# Substitutions in a nanobody against a plasmid stabilization protein

The target is a plasmid stabilization system protein from Planctomycetota, possibly a single domain of it.

Target sequence: MDERPFWFHPDASAEVLVAHDRYGEVTFKLAERFQDELERSRQTITRGPQVWPEYLYGTQRYLLKGFPYFIVYRAVPDRIEIIAVAHERQRPGYWADRTVS

Starting nanobody: QVQLVESGGGLVQSGDSLRLSCTASGRSIYLYNVGWYRQAPGKRRELVADIDWFSNTKYADSVKGRFTISRDNTKDTVYLQMNSLKPEDTAVYYCNARRIGTDENYWGKGTQVTVSS

Backbone model:
Amino acid sequence: MDERPFWFHPDASAEVLVAHDRYGEVTFKLAERFQDELERSRQTITRGPQVWPEYLYGTQRYLLKGFPYFIVYRAVPDRIEIIAVAHERQRPGYWADRTVS
Amino acid sequence: QVQLVESGGGLVQSGDSLRLSCTASGRSIYLYNVGWYRQAPGKRRELVADIDWFSNTKYADSVKGRFTISRDNTKDTVYLQMNSLKPEDTAVYYCNARRIGTDENYWGKGTQVTVSS
């Protein structure tokens, strides 16, 4: 089990907030399902961060089941960095500036 | 609006354990970073432990190894398990919740913990 903490880029946190609140405007249950899927992604990525498909700019991606979102992340020695929580219709790589320190 | 209610405080003897609960109402705690703070008479309020919305934890040096913070999002509750309590841990313990990506910041009214020698 990988014990590295997760770090969310501020823009990735904002994307979570916006998505969660939008689903909540539809129903409380839908926001709850989005929340549950995000929690499942944390557990799944923690079990083997390296196993998920390579993506743009040295990141990897993890598709949220049942939602049109994927997590863009990179595992560095001291943490797992969440670069974006991207809607599938967003321009690929719109978050690229977040990967430069 | 989020309301936070702390519970589980009380009078205990040195070396005892105590578990504090912070239960939120009004909104799910999921997108909140939550912390326990304490304030002894005549002292500034200090951070004891923090758990972010994704369950990463941080602790004050004075409590590392003795206290454990955890969260149960299904119950909208954050816990502070306090083991090996010392008289120096005597304080009012406050829960603080901060919604990610916002300036939202909420405080509970506190619960008294008193540790006798």
């Amino acid at each position: 089990m990988d014990e590295r903490p997760f770090w969310f880029h501020p823009d990735a946190s904002a994307e979570v907030l916006v998505a969660h609140d939008r689903y909540g405007e539809v129903t409380f249950k839908l926001a709850e399902r989005f929340q549950d899927e995000l929690e499942r992604s944390r557990q799944t990525i923690t079990r083997g961060p390296q196993v998920w498909p390579e993506y743009l700019y040295g990141t990897q991606r993890y598709l949220l089941k049942g939602f049109p979102y994927f997590i863009v992340y990179r595992a560095v020695p001291d943490r797992i960095e969440i670069i974006a929580v991207a809607h599938e219709r967003q321009r690929p790589g719109y978050w690229a500036d977040r990967t430069v320190s | 609006q989020v309301q936070l209610v702390e519970s589980g405080g009380g009078l205990v003897q040195s070396g005892d354990s105590l578990r504090l609960s912070c239960t939120a109402s009004g909104r799910s705690i999921y997108l909140y970073n939550v912390g326990w703070y304490r304030q002894a008479p005549g002292k500034r309020r200090e951070l004891v432990a923090d758990i972010d919305w994704f369950s990463n934890t941080k602790y004050a040096d004075s409590v590392k190894g003795r206290f454990t913070i955890s969260r149960d999002n299904t119950k909208d509750t954050v816990y502070l398990q306090m083991n090996s309590l010392k008289p120096e841990d005597t304080a009012v313990y406050y829960c603080n919740a901060r919604r990610i990506g916002t300036d939202e910041n909420y405080w509970g009214k506190g619960t008294q913990v008193t540790v006798s020698s």

All structures and binding effects here are computed rather than measured. Numbering is sequential along each chain, not by an antibody scheme.

The binder's CDR1 lies against target helices, with Tyr30 on His20 and Gln35, and Leu31 on Leu17 and His20. In CDR2, Trp53 meets target Phe8 and Val16, Phe54 meets Phe6, Phe8 and Arg42, and Asn56 touches Pro5 and hydrogen-bonds to the Phe6 backbone. CDR3's Arg99 forms a salt bridge with target Asp21. Each round modifies the parent sequence, the best design so far.

## Round 1

Were the binder to take on Tyr30→Trp + Asp52→Glu + Phe54→Tyr + Gly101→Ala, predicted binding would improve greatly. The larger Trp30 ring adds target Val16 and Leu38 and hydrogen-bonds to Glu39. Tyr54 adds target Trp7 and a backbone hydrogen bond to Arg42, Ala101 reaches Ala14, and Trp53 gains a hydrogen bond to Ser13. Glu52 makes no lasting contact. Broader packing plausibly helps, though no substitution is isolated. This variant becomes the parent sequence.

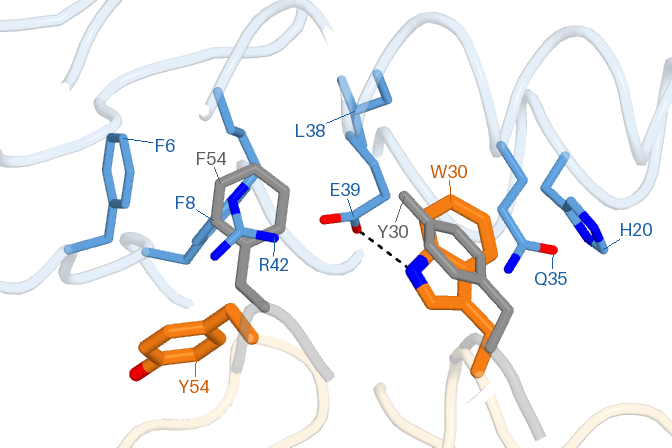
Phe54→Tyr and Tyr30→Trp near target Phe6, Phe8, His20 and Glu39, with old side chains gray, new ones orange and target residues blue. These views use one predicted model apiece and draw its polar contacts as dashes; the discussion ignores those that don't recur across predictions.

## Round 2

With Trp30→Asn + Leu31→Gly + Trp53→Arg + Ile100→Leu, binding is likely far worse than the parent's. No reliable pose emerges. Both interface tryptophans and the Leu31 side chain are gone, probably leaving too little nonpolar surface to cover target Phe8, Val16 and Leu38.

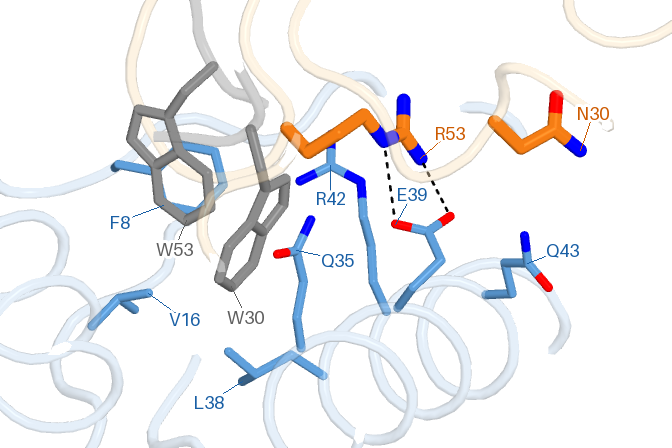
Trp53→Arg and Trp30→Asn near target Phe8, Val16, Leu38 and Glu39.

## Round 3

The Leu31→Asp + Tyr54→Thr variant is predicted to associate much less readily than the parent. Asp31 loses target His20 and puts a charge beside nonpolar Leu17. Thr54 keeps target Phe8 and the Arg42 bond but loses Phe6 and Trp7, as a short side chain might. Both binder tryptophans also lose their hydrogen bonds.

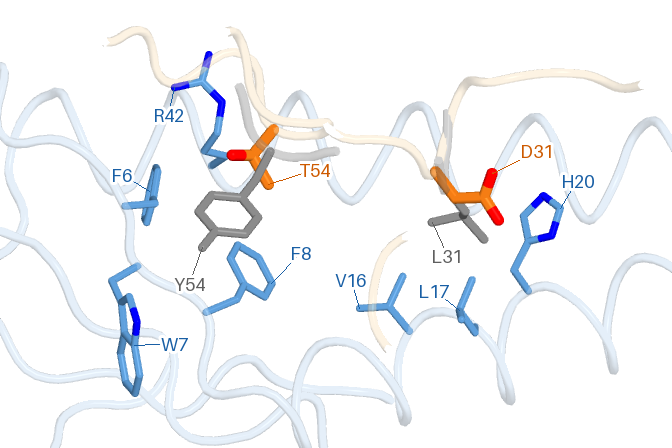
Tyr54→Thr and Leu31→Asp near target Phe6, Trp7, Phe8, Leu17 and His20.

## Round 4

If we introduce Leu31→Ile + Trp53→Leu + Tyr54→Ser + Ala101→Val, we can expect much looser binding. The binder cannot be placed with confidence. Removing both CDR2 rings from the target's aromatic strand, Phe6 to Phe8, is a plausible cause.

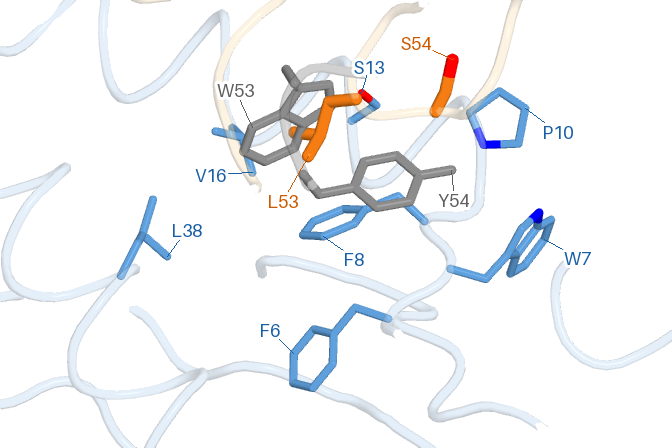
Trp53→Leu and Tyr54→Ser near target Phe6, Trp7, Phe8 and Val16.

## Round 5

Given Trp53→Asn + Thr102→Tyr, the variant is expected to fall far short of the parent. Its pose is uncertain. In the parent, Trp53 spans target Phe8, Ser13, Val16 and Leu38, which small, polar asparagine is unlikely to manage. Thr102 only grazes target Leu17, and the effect of enlarging it cannot be separated.

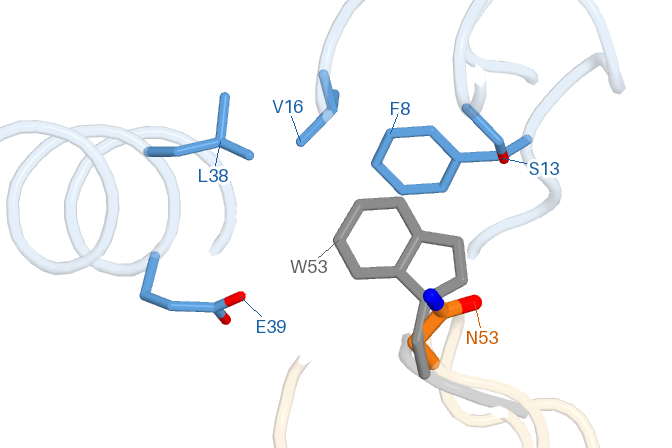
Trp53→Asn, overlaid on the parent's pose, near target Phe8, Ser13, Val16 and Leu38.

## Round 6

The predicted consequence of Val34→Ile + Ile100→Val is stronger binding. Binder position 34 has no stable target contact before or after. The shorter Val100 keeps target Ser13 but releases Leu17, while Trp30 now also packs against Glu39. These small shifts do not clearly explain the gain. Both substitutions enter the parent sequence.

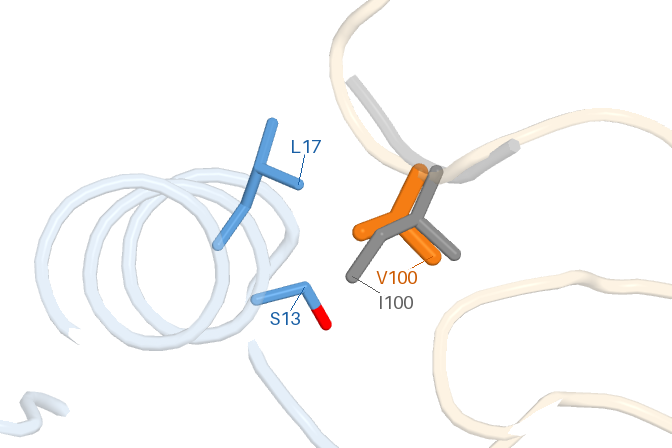
Ile100→Val beside target Ser13 and Leu17.

## Round 7

Adopting Trp30→Tyr + Leu31→Val + Trp53→Phe + Thr102→Pro would bring a large predicted loss of binding. No dependable pose is found. Binder positions 30 and 53 stay aromatic but shrink, and phenylalanine cannot hydrogen-bond to target Ser13. Proline may also distort CDR3.

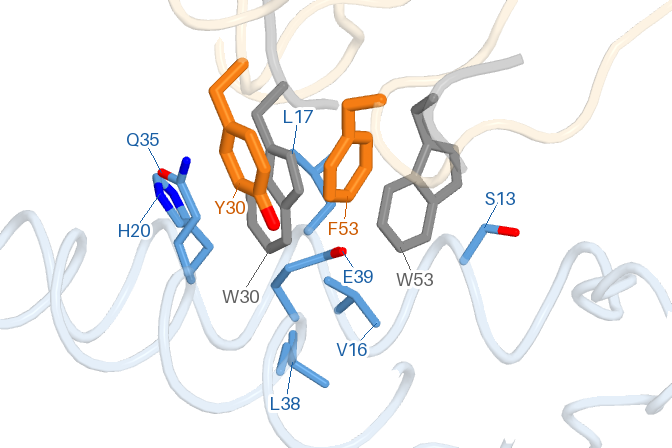
Trp30→Tyr and Trp53→Phe near target Ser13, Val16, His20 and Glu39.

## Round 8

For Ala101→Met + Thr102→Ser, predicted binding is far below the parent's. Met101 touches target Ala14 just as alanine does, gaining no partner for its extra length, and Ser102 loses a faint contact with Leu17. The contacts do not account for so large a drop.

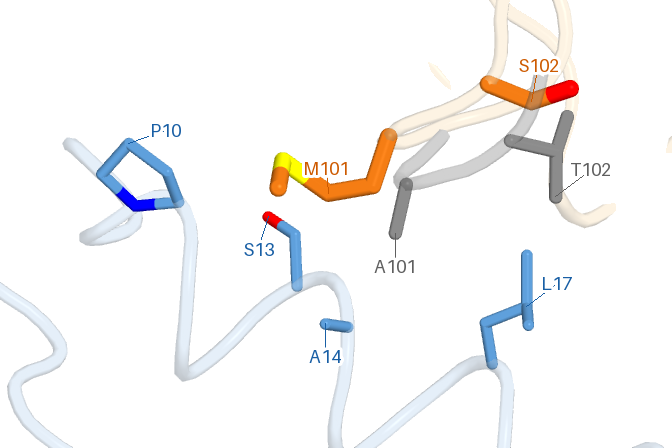
Ala101→Met and Thr102→Ser near target Ala14 and Leu17.

## Round 9

The Trp30→Tyr + Trp53→Met variant is modelled as associating far less readily than the parent. Its placement is unresolved. Methionine is hydrophobic but lacks tryptophan's flat face and ring NH, suggesting that hydrophobicity alone may not suffice between target Phe8 and Ser13. The smaller Tyr30 could also contribute.

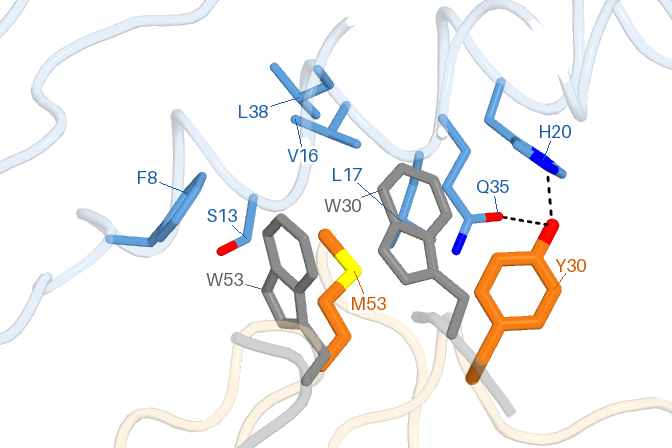
Trp30→Tyr and Trp53→Met near target Phe8, Ser13, Val16 and Leu38.

## Round 10

If we make Trp53→Met + Val100→Asn, the prediction is much looser binding. Again there is no trustworthy pose, this time with Trp30 intact. That points toward the loss of Trp53, although polar Asn100 also replaces a side chain that packs against target Ser13.

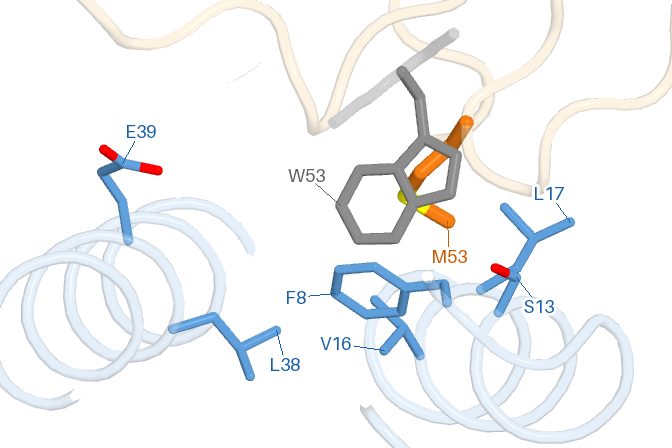
Trp53→Met near target Phe8, Ser13, Val16 and Leu38.

## Round 11

Given Tyr54→Glu + Thr102→Leu, the variant is expected to trail the parent by a wide margin. Its position on the target is unclear. Glutamate might in principle pair with target Arg42, but it trades a ring for a charge beside Phe6, Trp7 and Phe8, probably a poor exchange.

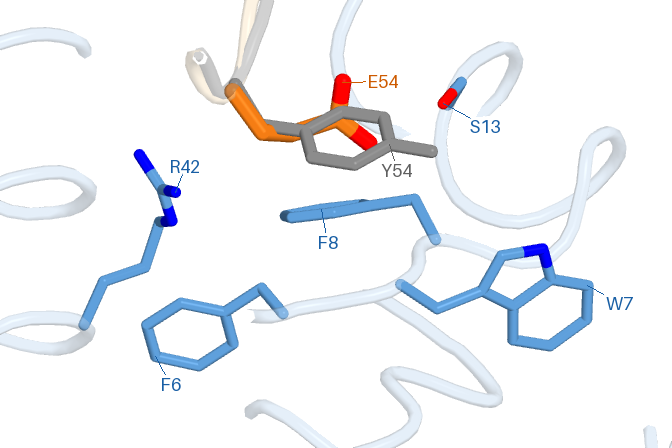
Tyr54→Glu, overlaid on the parent's pose, near target Phe6, Trp7, Phe8 and Arg42.

## Round 12

The computed consequence of Leu31→Phe + Tyr54→Trp + Arg99→Glu + Val100→Met is greatly weakened binding. Trp54 reaches target Leu38, Ile71 and Ile82 but loses Trp7 and the Arg42 hydrogen bond. Phe31 loses target Val16, and Met100 shifts from Ser13 to Val16 and Leu17. Glu99 shares the charge of target Asp21, whose salt bridge passes to binder Arg27. Trp30 and Trp53 lose their hydrogen bonds, so the added bulk may disturb the fit.

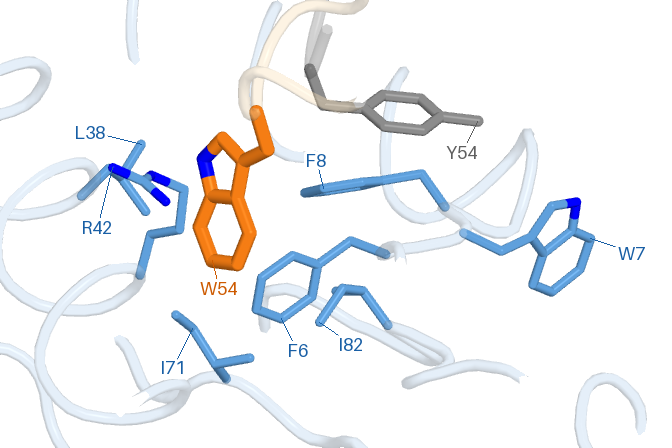
Tyr54→Trp among target Phe6, Phe8, Leu38, Arg42, Ile71 and Ile82.

## Round 13

Were the binder to carry Tyr54→Gln + Arg99→Ile, predicted binding would drop sharply. No convincing pose results. Glutamine offers the target's aromatic strand no ring, and isoleucine cannot form a salt bridge with its Asp21. Either could matter.

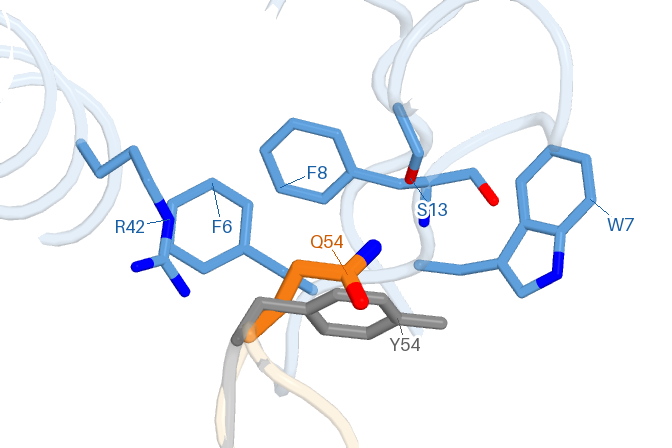
Tyr54→Gln, overlaid on the parent's pose, near target Phe6, Trp7, Phe8 and Arg42.

## Round 14

With Trp53→Phe + Tyr54→Gln, binding is likely much poorer than the parent's. The pose remains uncertain even with Arg99 present. Only the two CDR2 aromatics change, which supports their joint importance around target Phe8 without separating their roles.

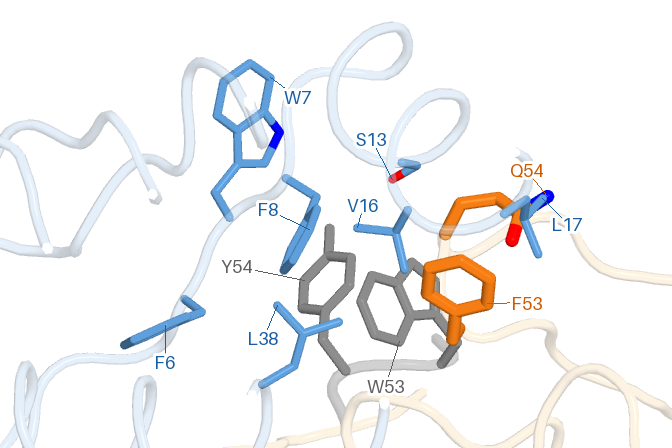
Trp53→Phe and Tyr54→Gln near target Phe6, Trp7, Phe8 and Ser13.

## Round 15

The Trp30→Tyr + Glu52→Thr + Val100→Ile + Ala101→Gly variant is predicted to associate far less readily than the parent. Tyr30 keeps the hydrogen bond to target Glu39 but loses Val16 and Leu38, and Gly101 loses Ala14. Ile100 regains target Leu17, while Thr52 makes no lasting contact. The lost nonpolar packing may outweigh what is kept.

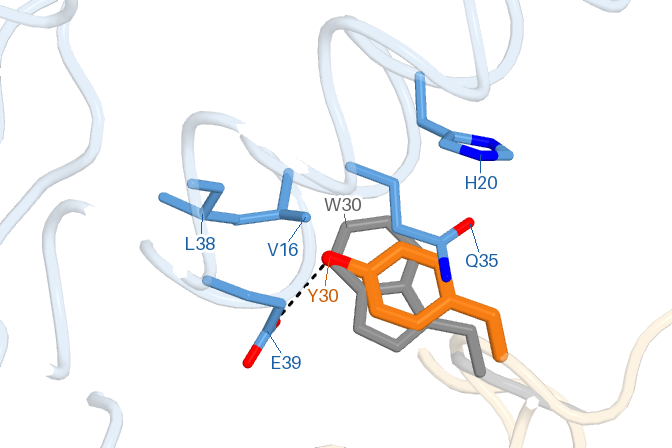
Trp30→Tyr near target Val16, His20, Gln35, Leu38 and Glu39.

## Round 16

If we introduce Ser55→Gly + Asn105→Ser, we can expect tighter binding. Neither binder position holds a stable target contact before or after, so contacts offer no explanation. Glycine might ease the CDR2 backbone beside Trp53 and Tyr54, but that is conjecture. Both substitutions are kept.

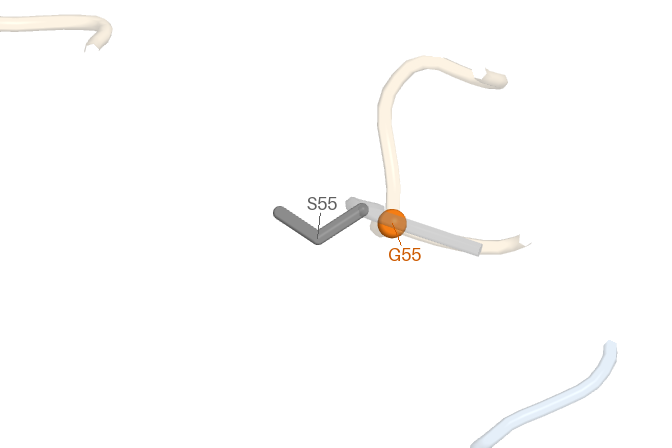
Ser55→Gly, with no target residue close enough to be drawn.

## The resulting design

The round 16 variant is the best overall, with a confidently modelled interface and predicted binding far better than the start's. It combines the substitutions of rounds 1, 6 and 16.

Final sequence: QVQLVESGGGLVQSGDSLRLSCTASGRSIWLYNIGWYRQAPGKRRELVADIEWYGNTKYADSVKGRFTISRDNTKDTVYLQMNSLKPEDTAVYYCNARRVATDESYWGKGTQVTVSS

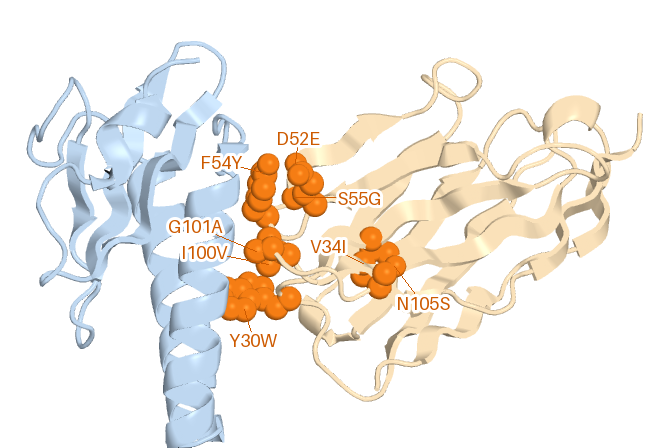
The whole final complex, with the target pale blue, the binder pale orange and side chains that differ from the start as orange spheres.

## What this target wants

The predictions favor three aromatic anchors on the binder. Trp30 covers target Val16, His20, Gln35 and Leu38 and hydrogen-bonds to Glu39. Trp53 spans target Phe8, Val16 and Leu38 and hydrogen-bonds to Ser13. Tyr54 lies along the target's Phe6–Phe8 strand, with a backbone bond to Arg42.

Around these, the favored binder has nonpolar Leu31 against target Leu17 and His20, Asn56 bonded to the Phe6 backbone, positive Arg99 opposite Asp21, and compact Val100 and Ala101 against Ser13 and Ala14.

The predictions argue against shrinking the anchors or swapping them for polar or charged residues, above all Trp53, whose every replacement comes with an uncertain pose. Variants with extra bulk at binder positions 54, 100 or 101 also fare poorly. Since every round combines substitutions, these single-position preferences remain inferences.